# Binder rounds against ribosomal protein uL10

The target is the large ribosomal subunit protein uL10 from the Patescibacteria group, possibly shown as a single domain. The site sets a mixed chemical problem. Its helices offer a greasy surface rich in leucine and isoleucine, but acidic and basic side chains sit close by. A binder needs nonpolar side chains to cover the first and well-placed charges to answer the second, often from neighboring turns of one helix. Nothing here is measured: the structures and the outcomes alike are computed.

Target, uL10: MAITKEKKQAIVKELKEKFDKQKSIVFIDYAGTSVQNLTTLRKNLRETGNELKIAKKTLISRVFKDVDVSGLEGQVGVVFGYEDETSSSKNVYEFTKTHKSIKILGGLLEGNFFEASDVIKLAKLPSKDELLGQLVGILNAPISNFAYVLSGPTSQFVQVLNQIKSKK

Starting binder, a 78-residue minibinder: DHMSNELKLLYYMIRIQVKTRLKLAVEMSGGPNTPMVKEAKRKLHAIVEGFLNQFKDDSESVREFKRRMRKFMRENLS

Here is the predicted structure of the unmutated complex.
Amino acid sequence: MAITKEKKQAIVKELKEKFDKQKSIVFIDYAGTSVQNLTTLRKNLRETGNELKIAKKTLISRVFKDVDVSGLEGQVGVVFGYEDETSSSKNVYEFTKTHKSIKILGGLLEGNFFEASDVIKLAKLPSKDELLGQLVGILNAPISNFAYVLSGPTSQFVQVLNQIKSKK
Amino acid sequence: DHMSNELKLLYYMIRIQVKTRLKLAVEMSGGPNTPMVKEAKRKLHAIVEGFLNQFKDDSESVREFKRRMRKFMRENLS
């Protein structure tokens, strides 16, 4: 605890400024991740309109009042997504496929906290480029695409999705 | 006063998918005011509205979910 009160206040101010600009947030555990791999992650994120910020949990919790940051395990980093709702989760998820030391802890969209499993579901939603590569036109997209992305829904949602398939 | 966590996730998953498919239609047709985009909006609106009408539950959580989803559709699919 060598950080002065003034430096702690500056870190909190910086986090608040980034929080006010973001469109999505992903919390990660980076414990055991090398400096080289963290540098690679930072570069990948920066290239896609995202930013990784590492700070002590106590400072993070001052900014993220809707999240129980103390309940997050490991060494916590905050990924800010500035471009859209899914770029942060998609880039982090893709990175975790080749770097086991990075784990998704959860995420935040418009003040709503999502567990890691739900963040991964959001990351798996097809991008524009993925839809184009699958030769799927918007006019040919069946309602079952919602069912595809809703892994683990309650029985009421599964039953409703099965019943509401659009005929046209 | 607020949606369940499951409905919150569902709201964002649907919203994101609709926005992504609209963006694709805009790019494929060369603009936001083309017949392709108009048809995509009509079809997506019908699909989502049909889905909402299947909810028989009258809980505050479901009413709020429907309200937010219909607001989104009015702003993006009309």

In the starting model, helix 1 of the binder does most of the work. L9 packs against the target's F114, D118 and L122, I16 against E85, T86 and L125, and L24 against K128, L131 and L132. Y12 sits over L109, E110 and F114, with H-bonds to E110 and N112, while R15 forms salt bridges with E85 and E110. Helix 2 adds a smaller contact around the target's I138 and L139, partly through K43. Each round below is compared with the working design, the best one so far.

**Rounds**

Round 1. The substitutions are Q17I/A40E/I47V. The trio ranks far lower than the starting binder, which stays the working design. Before the change, Q17 on helix 1 packs on the target's L125, while A40 and I47 on helix 2 pack on I138 and on I143 and F146. The model finds no trustworthy placement for the variant, so there are no new contacts to compare. One likely cost is A40E, which would set a negative charge against nonpolar I138, but the three changes are not separated.

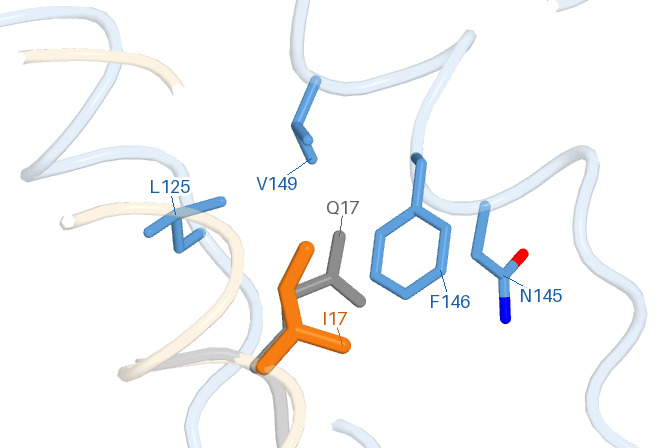
Q17I, with the variant laid onto the earlier design's pose, near target residues L125, N145, F146 and V149; the old side chain is gray, the new one orange and the target blue. Dashes in these pictures mark polar contacts in a single prediction; some don't hold up in repeat predictions, and the text doesn't count them.

Round 2. The substitution is L10R, on helix 1. It ranks higher, and the variant becomes the working design. L10 packs on the target's F157, whereas R10 makes no lasting contact with the target. The pose shifts, and the binder's Q17 now also packs on P126. Losing a nonpolar contact would suggest the opposite result, so the contacts do not really explain the gain.

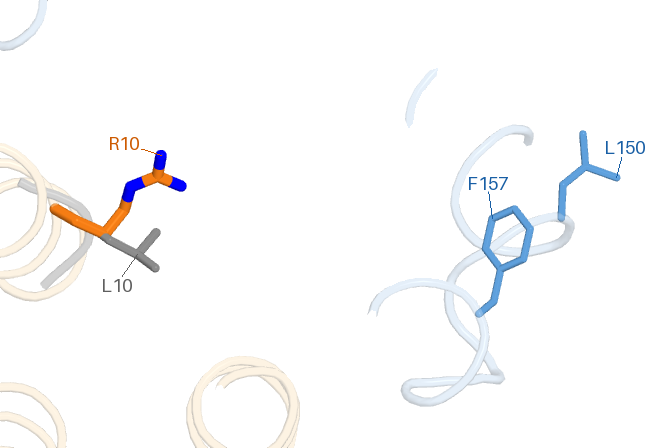
L10R, with target residues L150 and F157.

Round 3. The substitution is K23L, also on helix 1. It is predicted to destabilize the complex severely, and the working design is unchanged. K23 packs alongside the target's K128, and with leucine in its place the model no longer yields a dependable bound arrangement. Removing one of two neighboring positive charges might have been expected to help, so the listed contact leaves this result unexplained.

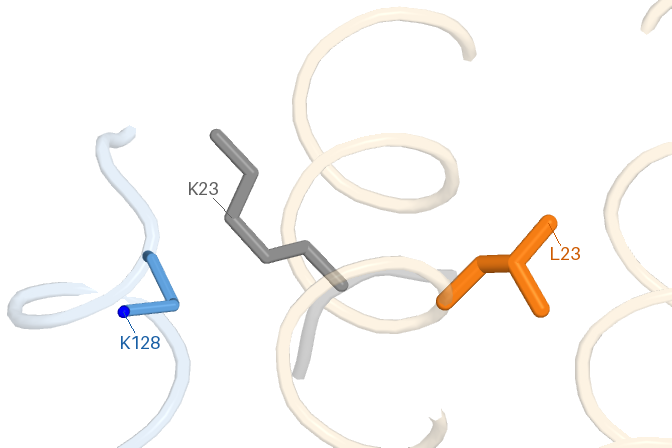
K23L, with the variant laid onto the earlier design's pose, beside target residue K128.

Round 4. The substitution is Y12F, which removes a single hydroxyl. The variant ranks level with the working design and is not carried forward. Y12 packs on the target's L109, E110 and F114 and H-bonds to E110 and N112. F12 loses both H-bonds but keeps the packing and adds N112 to it, in a slightly different pose. The hydroxyl's H-bonds therefore seem to contribute little to the prediction.

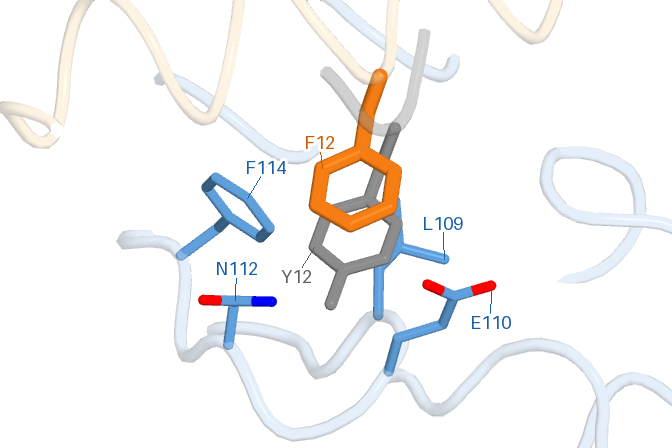
Y12F, with target residues L109, E110, N112 and F114.

Round 5. The substitution is S78Q, at the binder's last residue, in a loop. It makes no clear difference, and the working design stays. Neither side chain has a lasting contact with the target. The pose moves a little, but a swap between two uncharged polar residues away from the interface probably has little to act on.

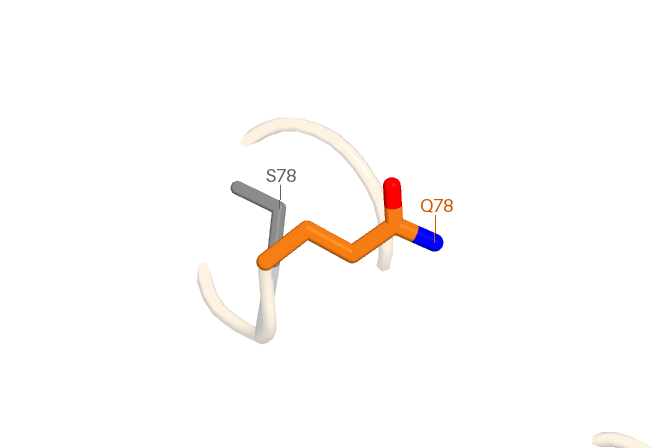
S78Q, with the old binder laid onto the new pose; no target residue is close enough to be drawn.

Round 6. The substitution is R15K, which keeps the positive charge on helix 1. The variant is predicted to bind more weakly, so arginine stays. R15 forms salt bridges with both E85 and E110 of the target, while K15 keeps only the one with E110. Losing one of two charge pairings is a plausible reason for the drop.

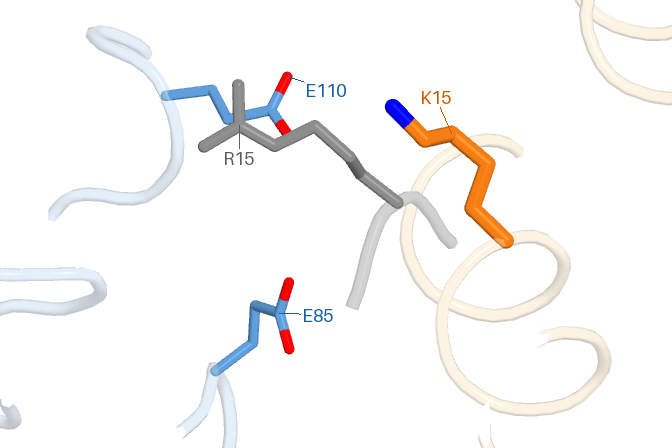
R15K, with target residues E85 and E110.

Round 7. The substitution is Q17M. It ranks lower, and the working design is kept. Q17 packs on the target's L125 and P126 and its side chain H-bonds to the backbone of P126. M17 gives up both contacts with P126 and spreads over L125, N145, F146 and V149 instead; the pose shifts, M13 reaches V149 and Q54 reaches V160. More nonpolar contact does not bring a better rank, perhaps because methionine cannot replace glutamine's H-bond.

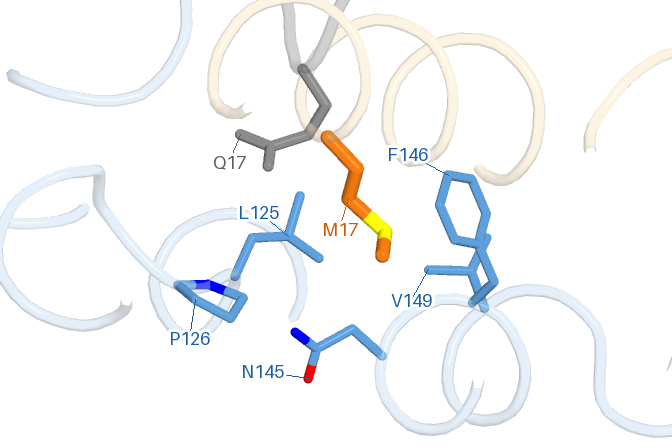
Q17M, with target residues L125, P126, N145, F146 and V149.

Round 8. The substitution is Y12Q, which trades the aromatic ring for a smaller polar chain. The result is a tie, and the working design does not change. Q12 still packs on the target's L109, E110 and F114 and keeps the H-bond to E110, but not the one to N112. R15 also packs on E85 in the shifted pose. As the phenylalanine variant also ties, neither the ring nor the hydroxyl looks essential on its own in these predictions.

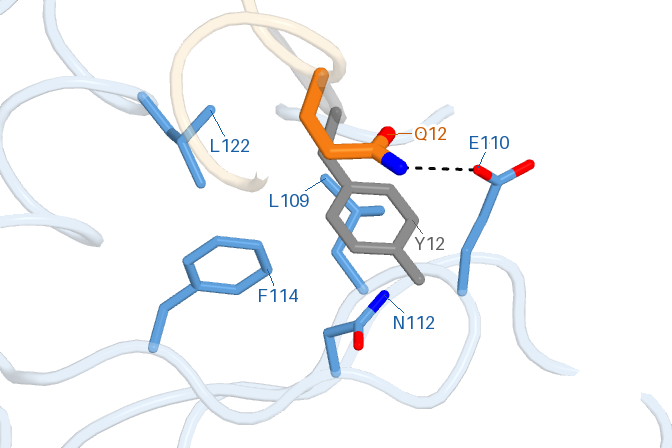
Y12Q, with target residues L109, E110, N112, F114 and L122.

Round 9. The substitutions are L9H/R15K/Q17I. Together they are predicted to weaken binding drastically, and the working design stands. They alter the packing of L9 on the target's F114, D118 and L122, the paired salt bridges of R15, and Q17's contacts with L125 and P126. No reliable pose emerges to show what replaces them. R15K alone costs something in round 6, so it may contribute here; the shares of L9H and Q17I are unknown.

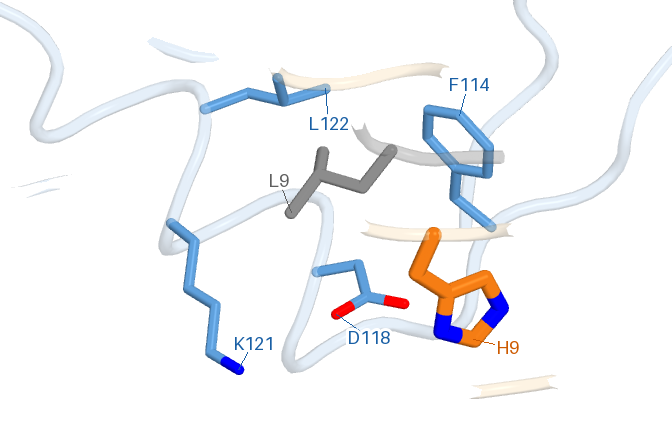
L9H, with target residues F114, D118, K121 and L122.

Round 10. The substitutions are Q17M/M28L/Q54T. The variant ranks lower, and the working design remains. M17 packs on the target's L125, P126, F146 and V149 but again lacks the H-bond to the backbone of P126. M28 packs on L135, whereas L28 only grazes L132; Q54's faint contact with N162 disappears with threonine. Q17M also ranks lower by itself, so it may account for much of this result, though the other two changes cannot be cleared.

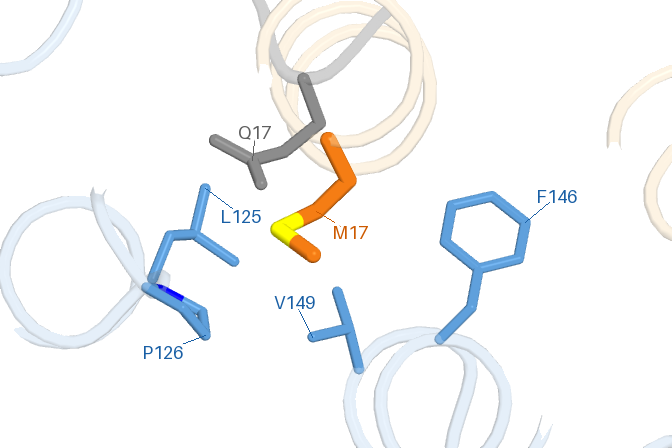
Q17M in the triple variant, with target residues L125, P126, F146 and V149.

Round 11. The substitutions are L9F/Y12W/R21K, all on helix 1. The combination performs on a par with the working design and is not adopted. F9 keeps L9's contacts with the target's F114, D118 and L122 and adds K121. W12 holds its packing on L109, E110 and F114 without the H-bonds, and K21 still packs on L131 while gaining contact and an H-bond with Q134. Elsewhere, R15 loses its salt bridge with E85, and Q17 trades P126 for L131. Gains and losses may simply offset one another.

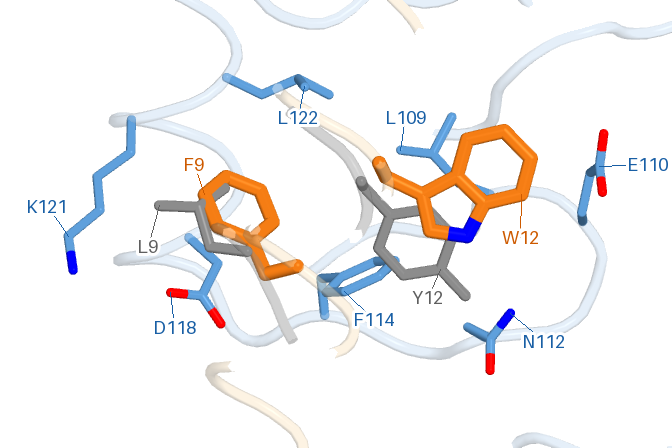
Y12W and L9F, with target residues L109, E110, N112, F114, D118, K121 and L122.

Round 12. The substitutions are L9F/L24R/K56L. The trio ranks far lower, leaving the working design in place. L24 packs on the target's K128, L131 and L132, while K56, in a loop, has no lasting contact with the target. The variant gives no pose worth reading. L24R is a reasonable suspect, since it would bring a positive charge to a spot shared by leucines and the positive K128, but no round tests it alone.

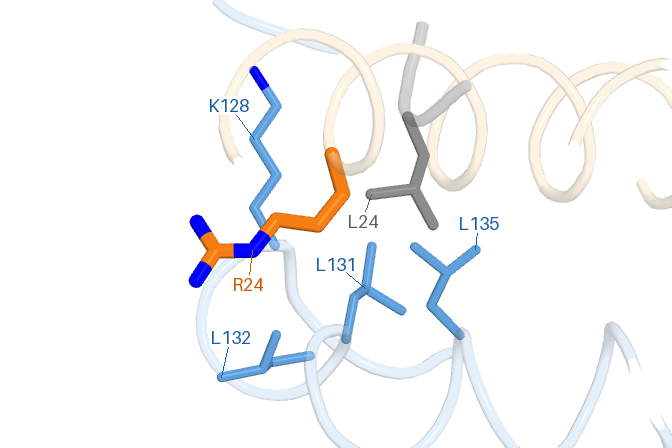
L24R, with target residues K128, L131, L132 and L135.

Round 13. The substitutions are Y12R/Q17G/R21S. They are predicted to destabilize the complex badly, so the working design is retained. R12 keeps the packing on the target's L109, E110 and F114 and gains a salt bridge with E110. G17 and S21, however, make only glancing contacts, and R15 and K19 both lose their salt bridges with E85. Glycine and serine are probably too small to cover the surface that glutamine and arginine covered, though the combination does not show which change matters most.

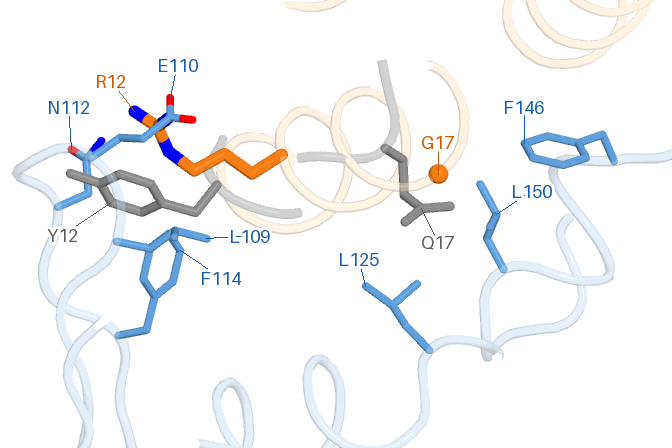
Y12R and Q17G, with target residues L109, E110, N112, F114, L125, F146 and L150.

Round 14. The substitutions are K8N/I16H/Q54Y. This variant falls far behind the working design, which is kept. K8 H-bonds to the target's N112 and packs on N112 and F114; I16 packs on E85, T86 and L125; Q54 only brushes N162. The model cannot place the variant with any assurance. Swapping nonpolar isoleucine for polar histidine beside L125 is one plausible cost, but the three effects remain tangled.

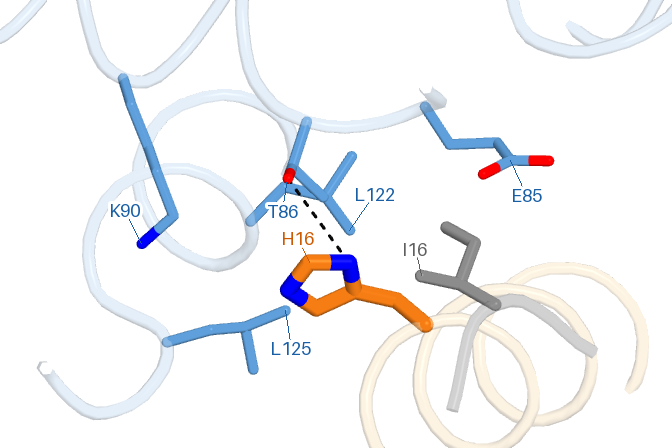
I16H, with target residues E85, T86, K90, L122 and L125.

Round 15. The substitutions are M13Q/R21M/R68K. The variant ranks far higher and becomes the working design. Q13 packs on the target's L125 just as M13 did. M21 keeps R21's contact with L131 and adds L135, while K68, on helix 3, loses only a faint touch on E110. In the shifted pose L9 gains K121, and Q17 and T20 both gain L131, although K19 gives up its salt bridge with E85. Methionine's nonpolar chain probably suits the two leucines better than arginine's charge does, but the gain belongs to the trio.

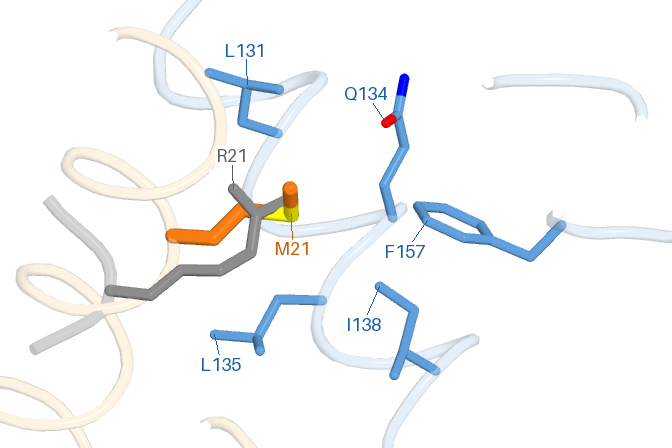
R21M, with target residues L131, Q134, L135, I138 and F157.

Round 16. The substitutions are Y12F/A25R/F51V. The set is predicted to bind much more weakly, and the working design holds. F12 packs much as it does in round 4, where the same change alone makes no difference. R25 packs on the target's F146, whereas A25 only skims L135; V51 loses F51's light touch on L161. K19 regains its salt bridge with E85, but Q17 loses P126 and L131. Suspicion therefore falls on A25R or F51V, perhaps on the large charged side chain that replaces a small alanine.

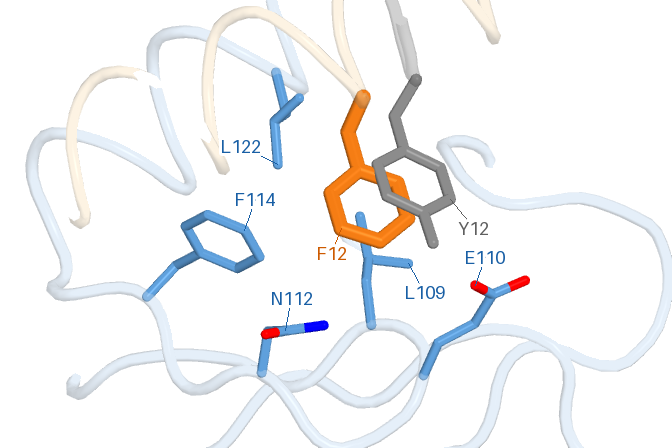
Y12F in the triple variant, with target residues L109, E110, N112, F114 and L122.

Round 17. The substitutions are E27W/M36L/E39Q. The outcome is even, and the working design is not replaced. W27 has no lasting contact with the target, so E27's salt bridge with K128 is gone. On helix 2, L36 packs on L139 as M36 did, and Q39 adds an H-bond to the backbone of L139 while still packing there. The new H-bond may offset the lost charge pairing.

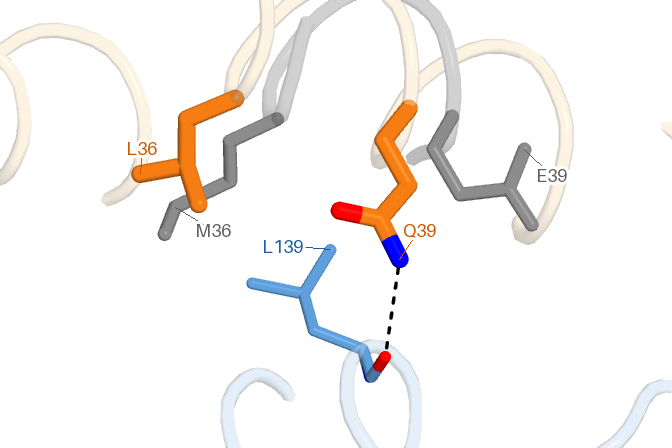
E39Q and M36L, with target residue L139.

**The design that ranks highest**

The best design overall is the one from round 15. It differs from the start by L10R/M13Q/R21M/R68K and ranks far higher, with an interface the model places confidently.

Final binder: DHMSNELKLRYYQIRIQVKTMLKLAVEMSGGPNTPMVKEAKRKLHAIVEGFLNQFKDDSESVREFKRKMRKFMRENLS

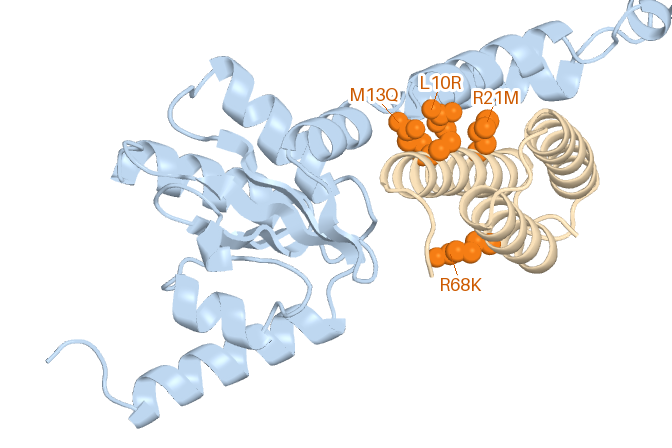
The whole final complex, with the target in pale blue, the binder in pale orange, and the side chains that differ from the start as orange spheres.

**What this target wants from a binder**

The predictions favor a helix 1 that carries most of the interface. Positions 9, 16 and 24 hold nonpolar side chains against F114 and L122, L125, and L131 and L132 of the target. Polar or charged replacements there appear only in combinations that rank far lower, so avoiding them is sensible but not proven. Phenylalanine at 9 appears in one combination that ties and one that fails.

Position 15 favors arginine, which can pair with both E85 and E110; lysine alone ranks lower. Position 17 favors glutamine: methionine ranks lower alone and in combination, and isoleucine and glycine appear only in failing sets. Its H-bond to P126 may help, yet the final model does not list it, so that reason stays tentative. Position 21 seems to suit methionine against L131 and L135, with the credit shared among three changes.

Position 12 is tolerant: phenylalanine and glutamine each tie with tyrosine. Arginine at 10 is favored, for reasons the contacts do not reveal, and lysine at 23 is best left alone. On helix 2, nonpolar or polar side chains around L139 both appear acceptable. Above all, the predictions warn against adding greasy surface for its own sake: it pays only where it meets the target's leucines without giving up a useful polar contact.